# A minibinder at the surface of a DUF192 domain

The surface this binder covers is mostly loop, with aromatic side chains among charged and polar ones and a stretch of helix alongside. It belongs to the target, a DUF192 domain-containing protein from Spirochaetaceae. Every structure and every effect on binding here is a computed prediction, not a measurement.

Target: MPRILIFLLFLISSCSASDNNFSTIQIGDLTFRVEIAETAESRRQGLMNRKSLPSDEGMLFIFEQEQKMSFWMKNTSIPLSIAYISKAGIIREIYKMKPFSEKTVSSRTSVLYALEVNDGFFERHGIKEGDKVQFSP

Starting binder, 79 residues: MTLEERLRRHFSPLGADFLEALAREGFDVEEVLDSRSLPGLDTEDPEEVFANVRNYYEEFGLGERVARVFRRFIRRRRQ

Predicted complex (target, then binder):
């Protein structure tokens, strides 16, 4: 029954590993998992309509060019902090963001990445402006 | 509330006026207001407004259209 075996192997192999939208980043001694938002659609959606974010994970937004950008918390219930990160991987700015707020939280500098984490994450791990992010070690 | 009023609530006057000009040219500017990430438009510097909006729309293949609209937009405002 080679068709049935191939079908079962396909189901097993696709069951838990089909989504590779995650990567690992390192800041100082901390290594943690981030969901990657690198397409226009994934960046547009972000963490909207999600009920929670695991305490040891984040979302890394990757843009095609360094630019000044803004984020807000429209349709976003999870209390978050955001780090704006330069092309060189330096955390330039960190802000807290209030759930559901439509007030923009803007970068003052041009950046290539934004990292969203649960509110309090940066403080708990001693992560500050000026720290360097290592992408995908 | 009109689109112009909504844009002025969230962006600088220059940034809001340029997005409104894009809307008149058929861009889906409502999509900007429905997104988690937005172009950085807290500035009255025309070069920054252009660069940030062009970069935002570049991934949709619309960067050159943004450039054409911006050139007309700036030309009209210099009158």
């Amino acid at each position: 029954m080679p068709r049935i075996l191939i079908f079962l192997l396909f189901l097993i192999s696709s069951c838990s590993a089909s989504d590779n939208n995650f990567s690992t980043i390192q800041i100082g001694d901390l290594t943690f998992r981030v969901e990657i938002a690198e397409t226009a659609e994934s960046r547009r959606q972000g963490l909207m309509n999600r009920k929670s974010l695991p305490s040891d994970e984040g979302m890394l937004f990757i843009f095609e060019q360094e630019q000044k950008m803004s984020f807000w918390m429209k349709n976003t219930s999870i209390p978050l902090s955001i780090a704006y990160i330069s092309k060189a991987g330096i955390i330039r700015e960190i802000y807290k963001m209030k759930p559901f707020s439509e007030k923009t939280v803007s970068s003052r500098t041009s950046v290539l990445y934004a990292l969203e984490v649960n509110d309090g994450f940066f403080e708990r791990h001693g992560i500050k402006e000026g720290d360097k992010v290592q992408f995908s070690p | 509330m009109t689109l112009e009023e909504r844009l002025r609530r969230h962006f600088s006057p220059l940034g809001a006026d340029f997005l409104e000009a894009l809307a008149r040219e058929g861009f889906d500017v409502e999509e900007v207001l429905d997104s988690r990430s937005l172009p950085g438009l807290d500035t009255e510097d025309p070069e920054e407004v252009f660069a940030n909006v062009r970069n935002y729309y570049e991934e949709f293949g619309l960067g050159e259209r943004v450039a054409r609209v911006f050139r007309r937009f700036i030309r009209r405002r210099r009158q």

Each mutant is made from, and compared with, the template, meaning the best design so far. Mutations are always in the binder.

## Helix 4 and the loop before it

Q: How would you classify the predicted effect of N55S on affinity: enhancing, neutral or detrimental?

A: Neutral. N55, in binder helix 4, rests against target Q65 and Q67. Serine keeps both neighbors and hydrogen-bonds to Q65, so either small polar residue seems to suit these glutamines. The starting design remains the template.

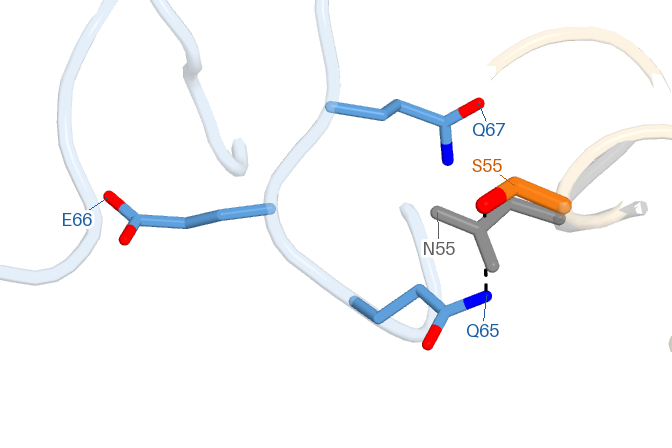
N55S near target Q65, E66 and Q67, with the old side chain gray, the new one orange and target residues blue. Each close-up shows one of several predicted models, with close polar atoms joined by dashes; the text counts only contacts that most of the models share.

Q: Is R36E+L38F likely to gain or lose affinity?

A: It is predicted to lose affinity. In the binder loop, R36 forms a salt bridge with target E116. Glutamate keeps the backbone pairing with target R44 and W72 but brings a like charge to E116. Binder F38 retains leucine's contacts and adds target T104. Repulsion is a plausible cause, though the mutations are not separated.

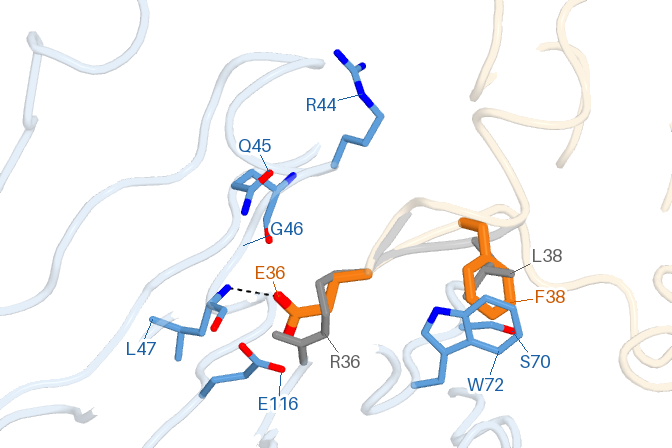
R36E+L38F with target R44, S70, W72 and E116.

Q: If we introduce L38M+E58D, should we expect improvement?

A: No, expect no meaningful change. Methionine keeps the loop against target S70 and W72 but loses F71, so a flexible hydrophobic chain appears adequate. Binder position 58, in helix 4, only grazes target Q65 with either acid.

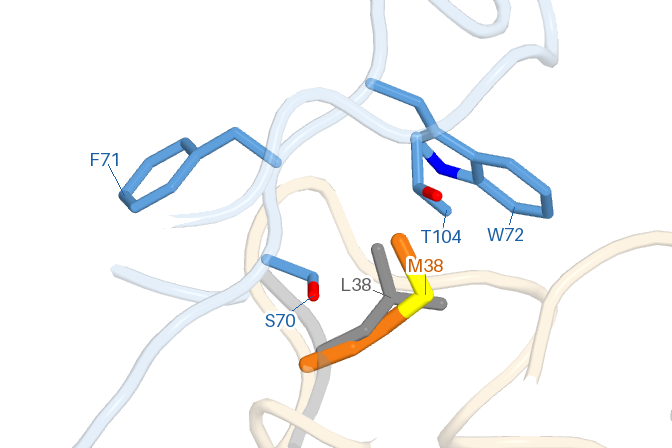
L38M beside target S70, F71 and W72.

Q: True or false: E48F would cost some predicted binding.

A: True, and a great deal. E48, in binder helix 4, forms a salt bridge with target K68. With phenylalanine, the binder cannot be placed reliably. Losing the charge pair or adding a bulky ring could be responsible.

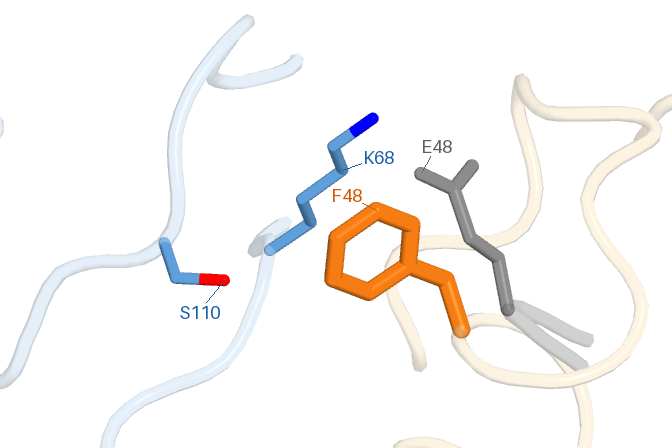
E48F near target K68 and S110.

Q: Is the binder predicted to bind better with S37T+E58M?

A: No, about the same. Binder loop residue S37 lies against target F63 and F71, and threonine, larger by a methyl group, also reaches R43 and F61. Binder M58 finds no lasting partner. The added contacts bring no net benefit in this pair.

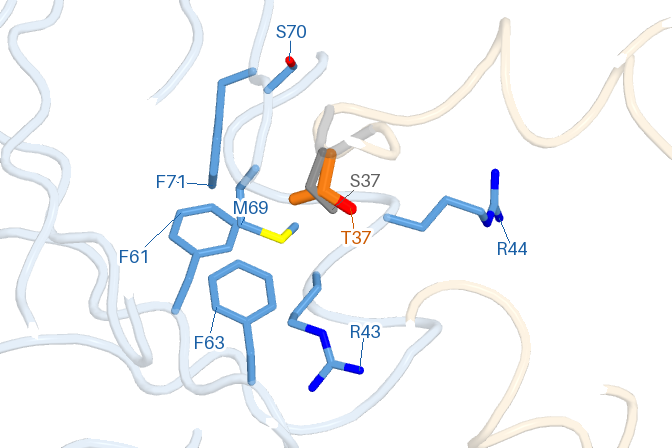
S37T among target R43, F61, F63 and F71.

## Around target W72 and S70

Q: Will the modelled grip on the target loosen after H10F?

A: Yes, it loosens. H10, in binder helix 1, leans on target W72 and hydrogen-bonds to the backbone of E102. Phenylalanine keeps the ring contact but cannot supply that bond, and binder L38 slips off target F71. Histidine's polar ring seems to matter.

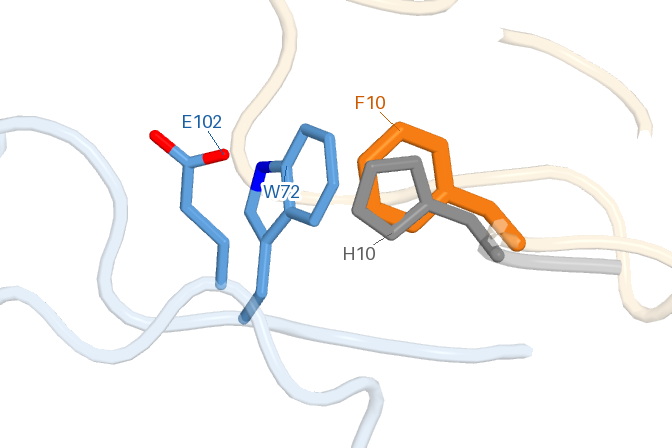
H10F beside target W72 and E102.

Q: Is L38E enhancing, neutral or detrimental for computed affinity?

A: Strongly detrimental. Binder L38 nestles against target S70, F71 and W72, whereas the glutamate mutant has no trustworthy placement. Burying a carboxylate against those aromatic rings probably costs too much lost hydration.

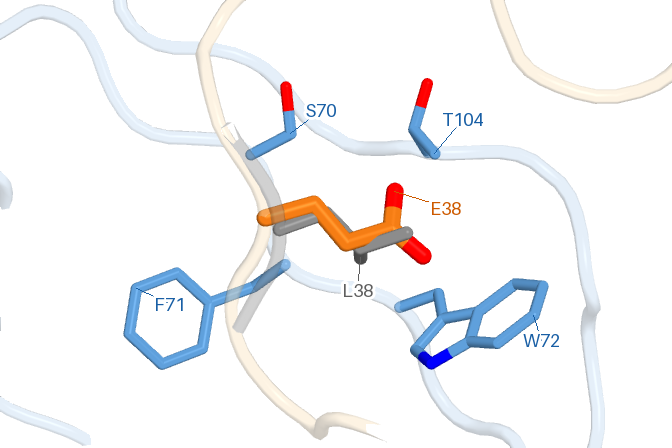
L38E with target S70, F71 and W72.

Q: Would you judge D42T likely to gain or lose affinity?

A: A gain is predicted, and this mutant becomes the template. Binder loop residue D42 hydrogen-bonds to target S106, while threonine merely brushes K68, S70 and S106. Elsewhere, binder N52 meets target Q67 and binder N55 hydrogen-bonds to it, while binder H10 loses its bond to target E102 and binder L38 leaves target F71. These mixed changes do not clearly explain the gain.

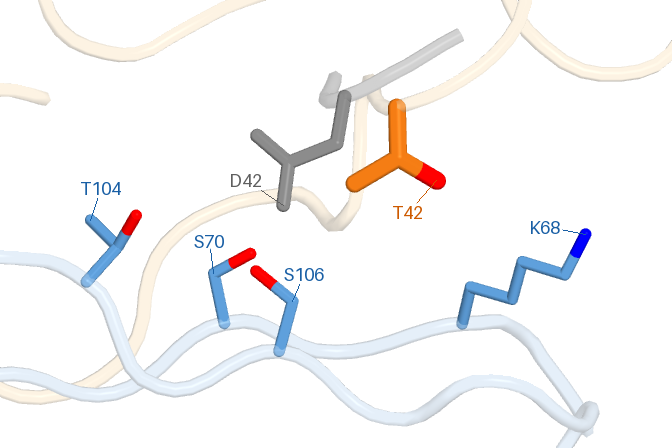
D42T near target K68, S70 and S106.

## The target helix and neighboring loops

Q: Should we expect improvement from adding G40A+E59Q?

A: Yes, improvement is expected, and both join D42T in the template. At binder loop position 40, alanine trades glycine's backbone hydrogen bond with target K68 for packing against K68 and M69. In binder helix 4, E59 forms a salt bridge with target R43 but sits near the acidic E64. Glutamine hydrogen-bonds to R43 without that like charge. Binder H10 and L38 also recover their lost contacts. Better packing, less repulsion or both may contribute.

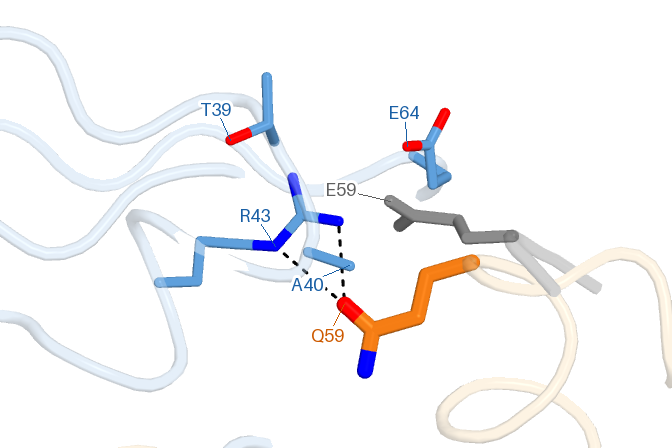
E59Q with target A40, R43 and E64.

Q: True or false: S37H would cost the binder some binding.

A: False; predicted binding is retained. Histidine lies against target F63 and F71 as serine does, although binder N55 loses its backbone hydrogen bond to target Q65. There appears to be room for a ring but no reward, so serine stays.

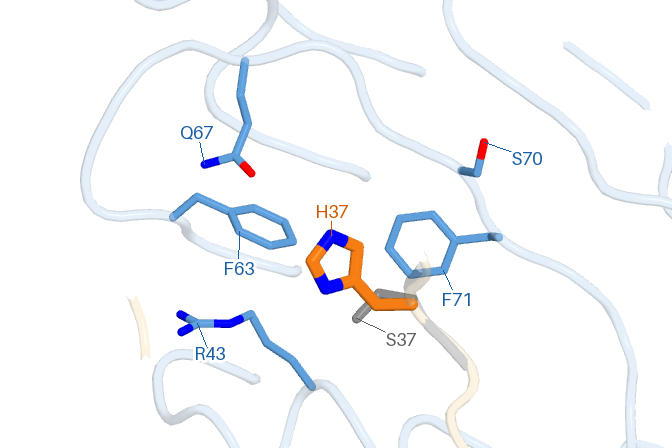
S37H beside target F63 and F71.

Q: Does the binder bind better with E31D+P39A?

A: No, it is predicted to bind far worse. E31, in binder helix 3, forms a salt bridge with target R44, while binder P39 only skims target S70. The mutant yields no dependable complex. Aspartate may be too short for the bridge, or removing proline may slacken the loop.

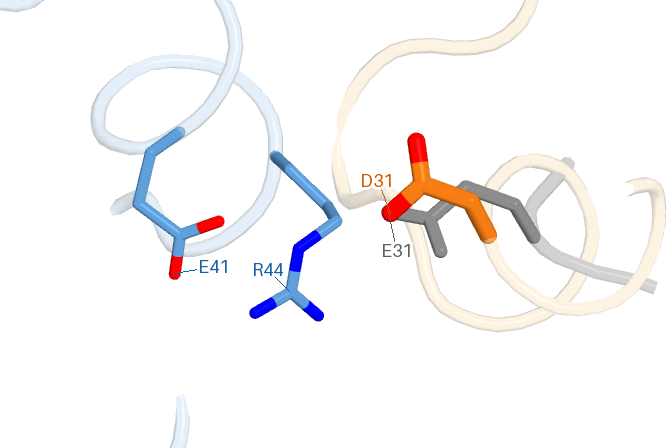
E31D near target E41 and R44.

## The target's aromatic loop

Q: Will the target be held less tightly after H10E?

A: Yes, less tightly in the prediction. Glutamate still touches target W72, but the hydrogen bond to target E102 gives way to neighboring negative charges. Binder R6 also comes near target K74, both positive. As with H10F, losing histidine's bond may be part of the cost.

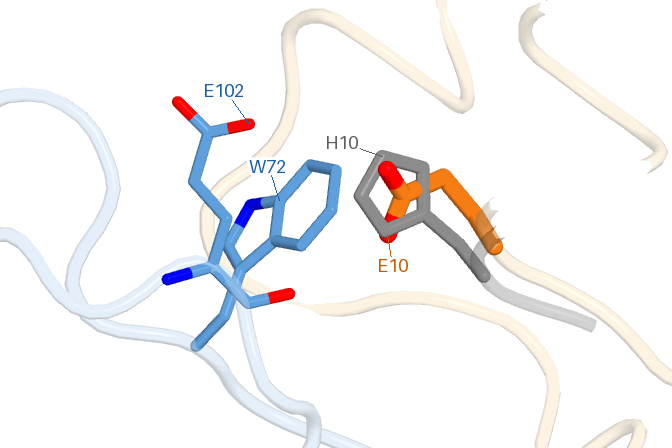
H10E beside target W72 and E102.

Q: How would you class L38I for modelled affinity: enhancing, neutral or detrimental?

A: Neutral, so leucine stays. Isoleucine keeps the backbone pairing with target S70 and the contact with W72 but, like methionine, loses F71. Binder D34 gives up its salt bridge to target K74, and binder N55 a hydrogen bond to target Q65. Hydrophobic character seems more important here than exact shape.

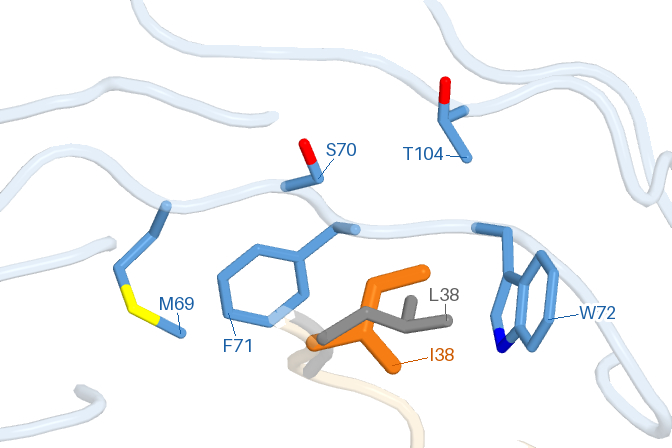
L38I with target S70, F71 and W72.

## Along binder helix 4

Q: Is affinity likely to rise or fall with L38F+Y56D?

A: It is predicted to fall steeply. Binder F38 adds target T104 and loses F71. Binder Y56 lightly touches target Q67, and aspartate there has no stable partner. Among other shifts, binder N55 loses its packing against target Q67. Tyrosine may support the binder's own fold, but F38 appears in both this mutant and an earlier poorer one, so neither mutation can be singled out.

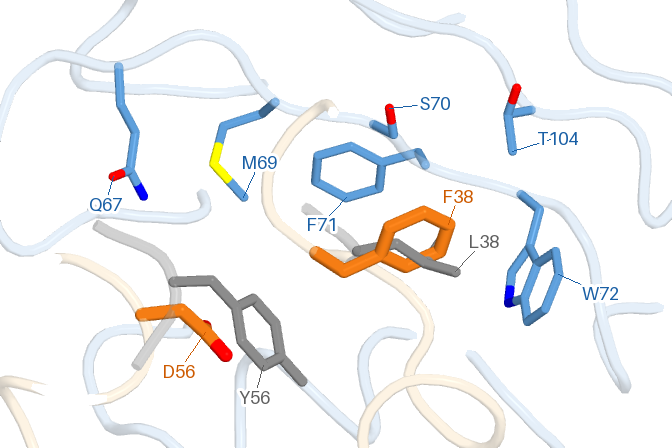
L38F+Y56D with target Q67, F71, W72 and T104.

Q: If we introduce E48A+F60W, should the binder improve?

A: No, expect a decline. Alanine removes the salt bridge to target K68, while tryptophan sits against target A40 just as phenylalanine does. Together with E48F, this points toward the lost bridge, though tryptophan's bulk may also count.

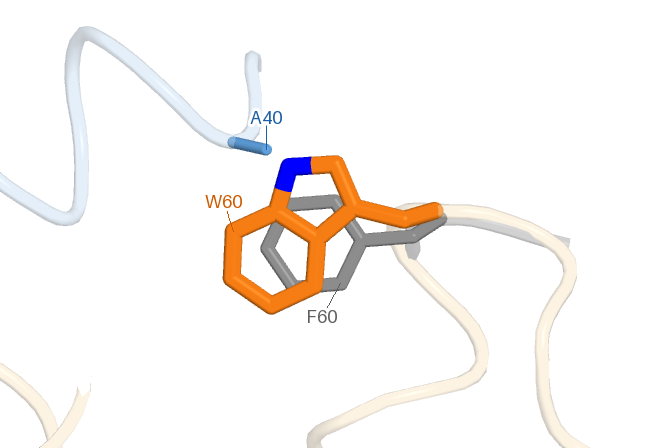
F60W beside target A40.

Q: True or false: T42V+Q59D would weaken predicted binding.

A: True, severely. Valine, like threonine, hardly reaches target S106. Binder D59 forms a salt bridge with target R43, but leaves target A40 and returns negative charge to the vicinity of E64. Binder S37 also loses target F63. This fits a preference for a neutral residue at binder position 59, although valine may share the blame.

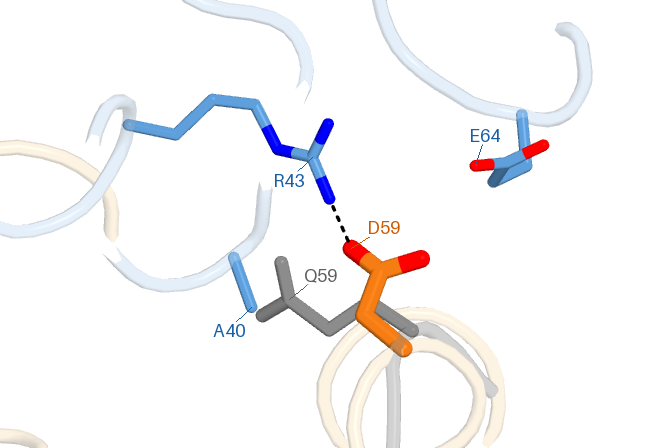
Q59D with target A40, R43 and E64.

## What this surface asks of a binder

The best design carries G40A+D42T+E59Q and is predicted to bind far better than the start, with a confidently modelled interface.

Final binder: MTLEERLRRHFSPLGADFLEALAREGFDVEEVLDSRSLPALTTEDPEEVFANVRNYYEQFGLGERVARVFRRFIRRRRQ

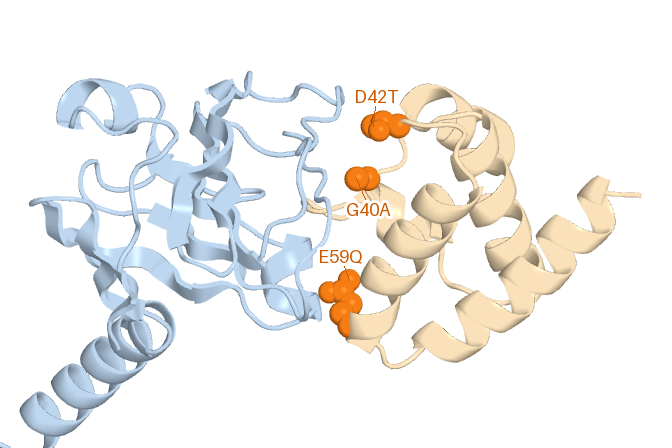
The whole final complex, target pale blue and binder pale orange, with the side chains changed by G40A+D42T+E59Q as orange spheres.

The predictions favor a binder loop whose backbone pairs with target R44, S70 and W72. Within that loop, they favor arginine at 36 facing target E116 and a hydrophobic side chain at 38, where leucine, isoleucine and methionine all serve. Position 37 is tolerant, threonine beats aspartate at 42, and alanine at 40 is favored together with glutamine at 59.

In the binder's helices, the favored design keeps H10 against target W72 and E102, E31 against target R44, and E48 against target K68, with neutral Q59 near target R43 and E64.

The clearest things to avoid are glutamate at binder position 38, phenylalanine at 48, and phenylalanine or glutamate at 10. Paired mutations also caution, less directly, against an acid at 36 or 59, phenylalanine at 38, shortening E31, or giving up P39 or Y56.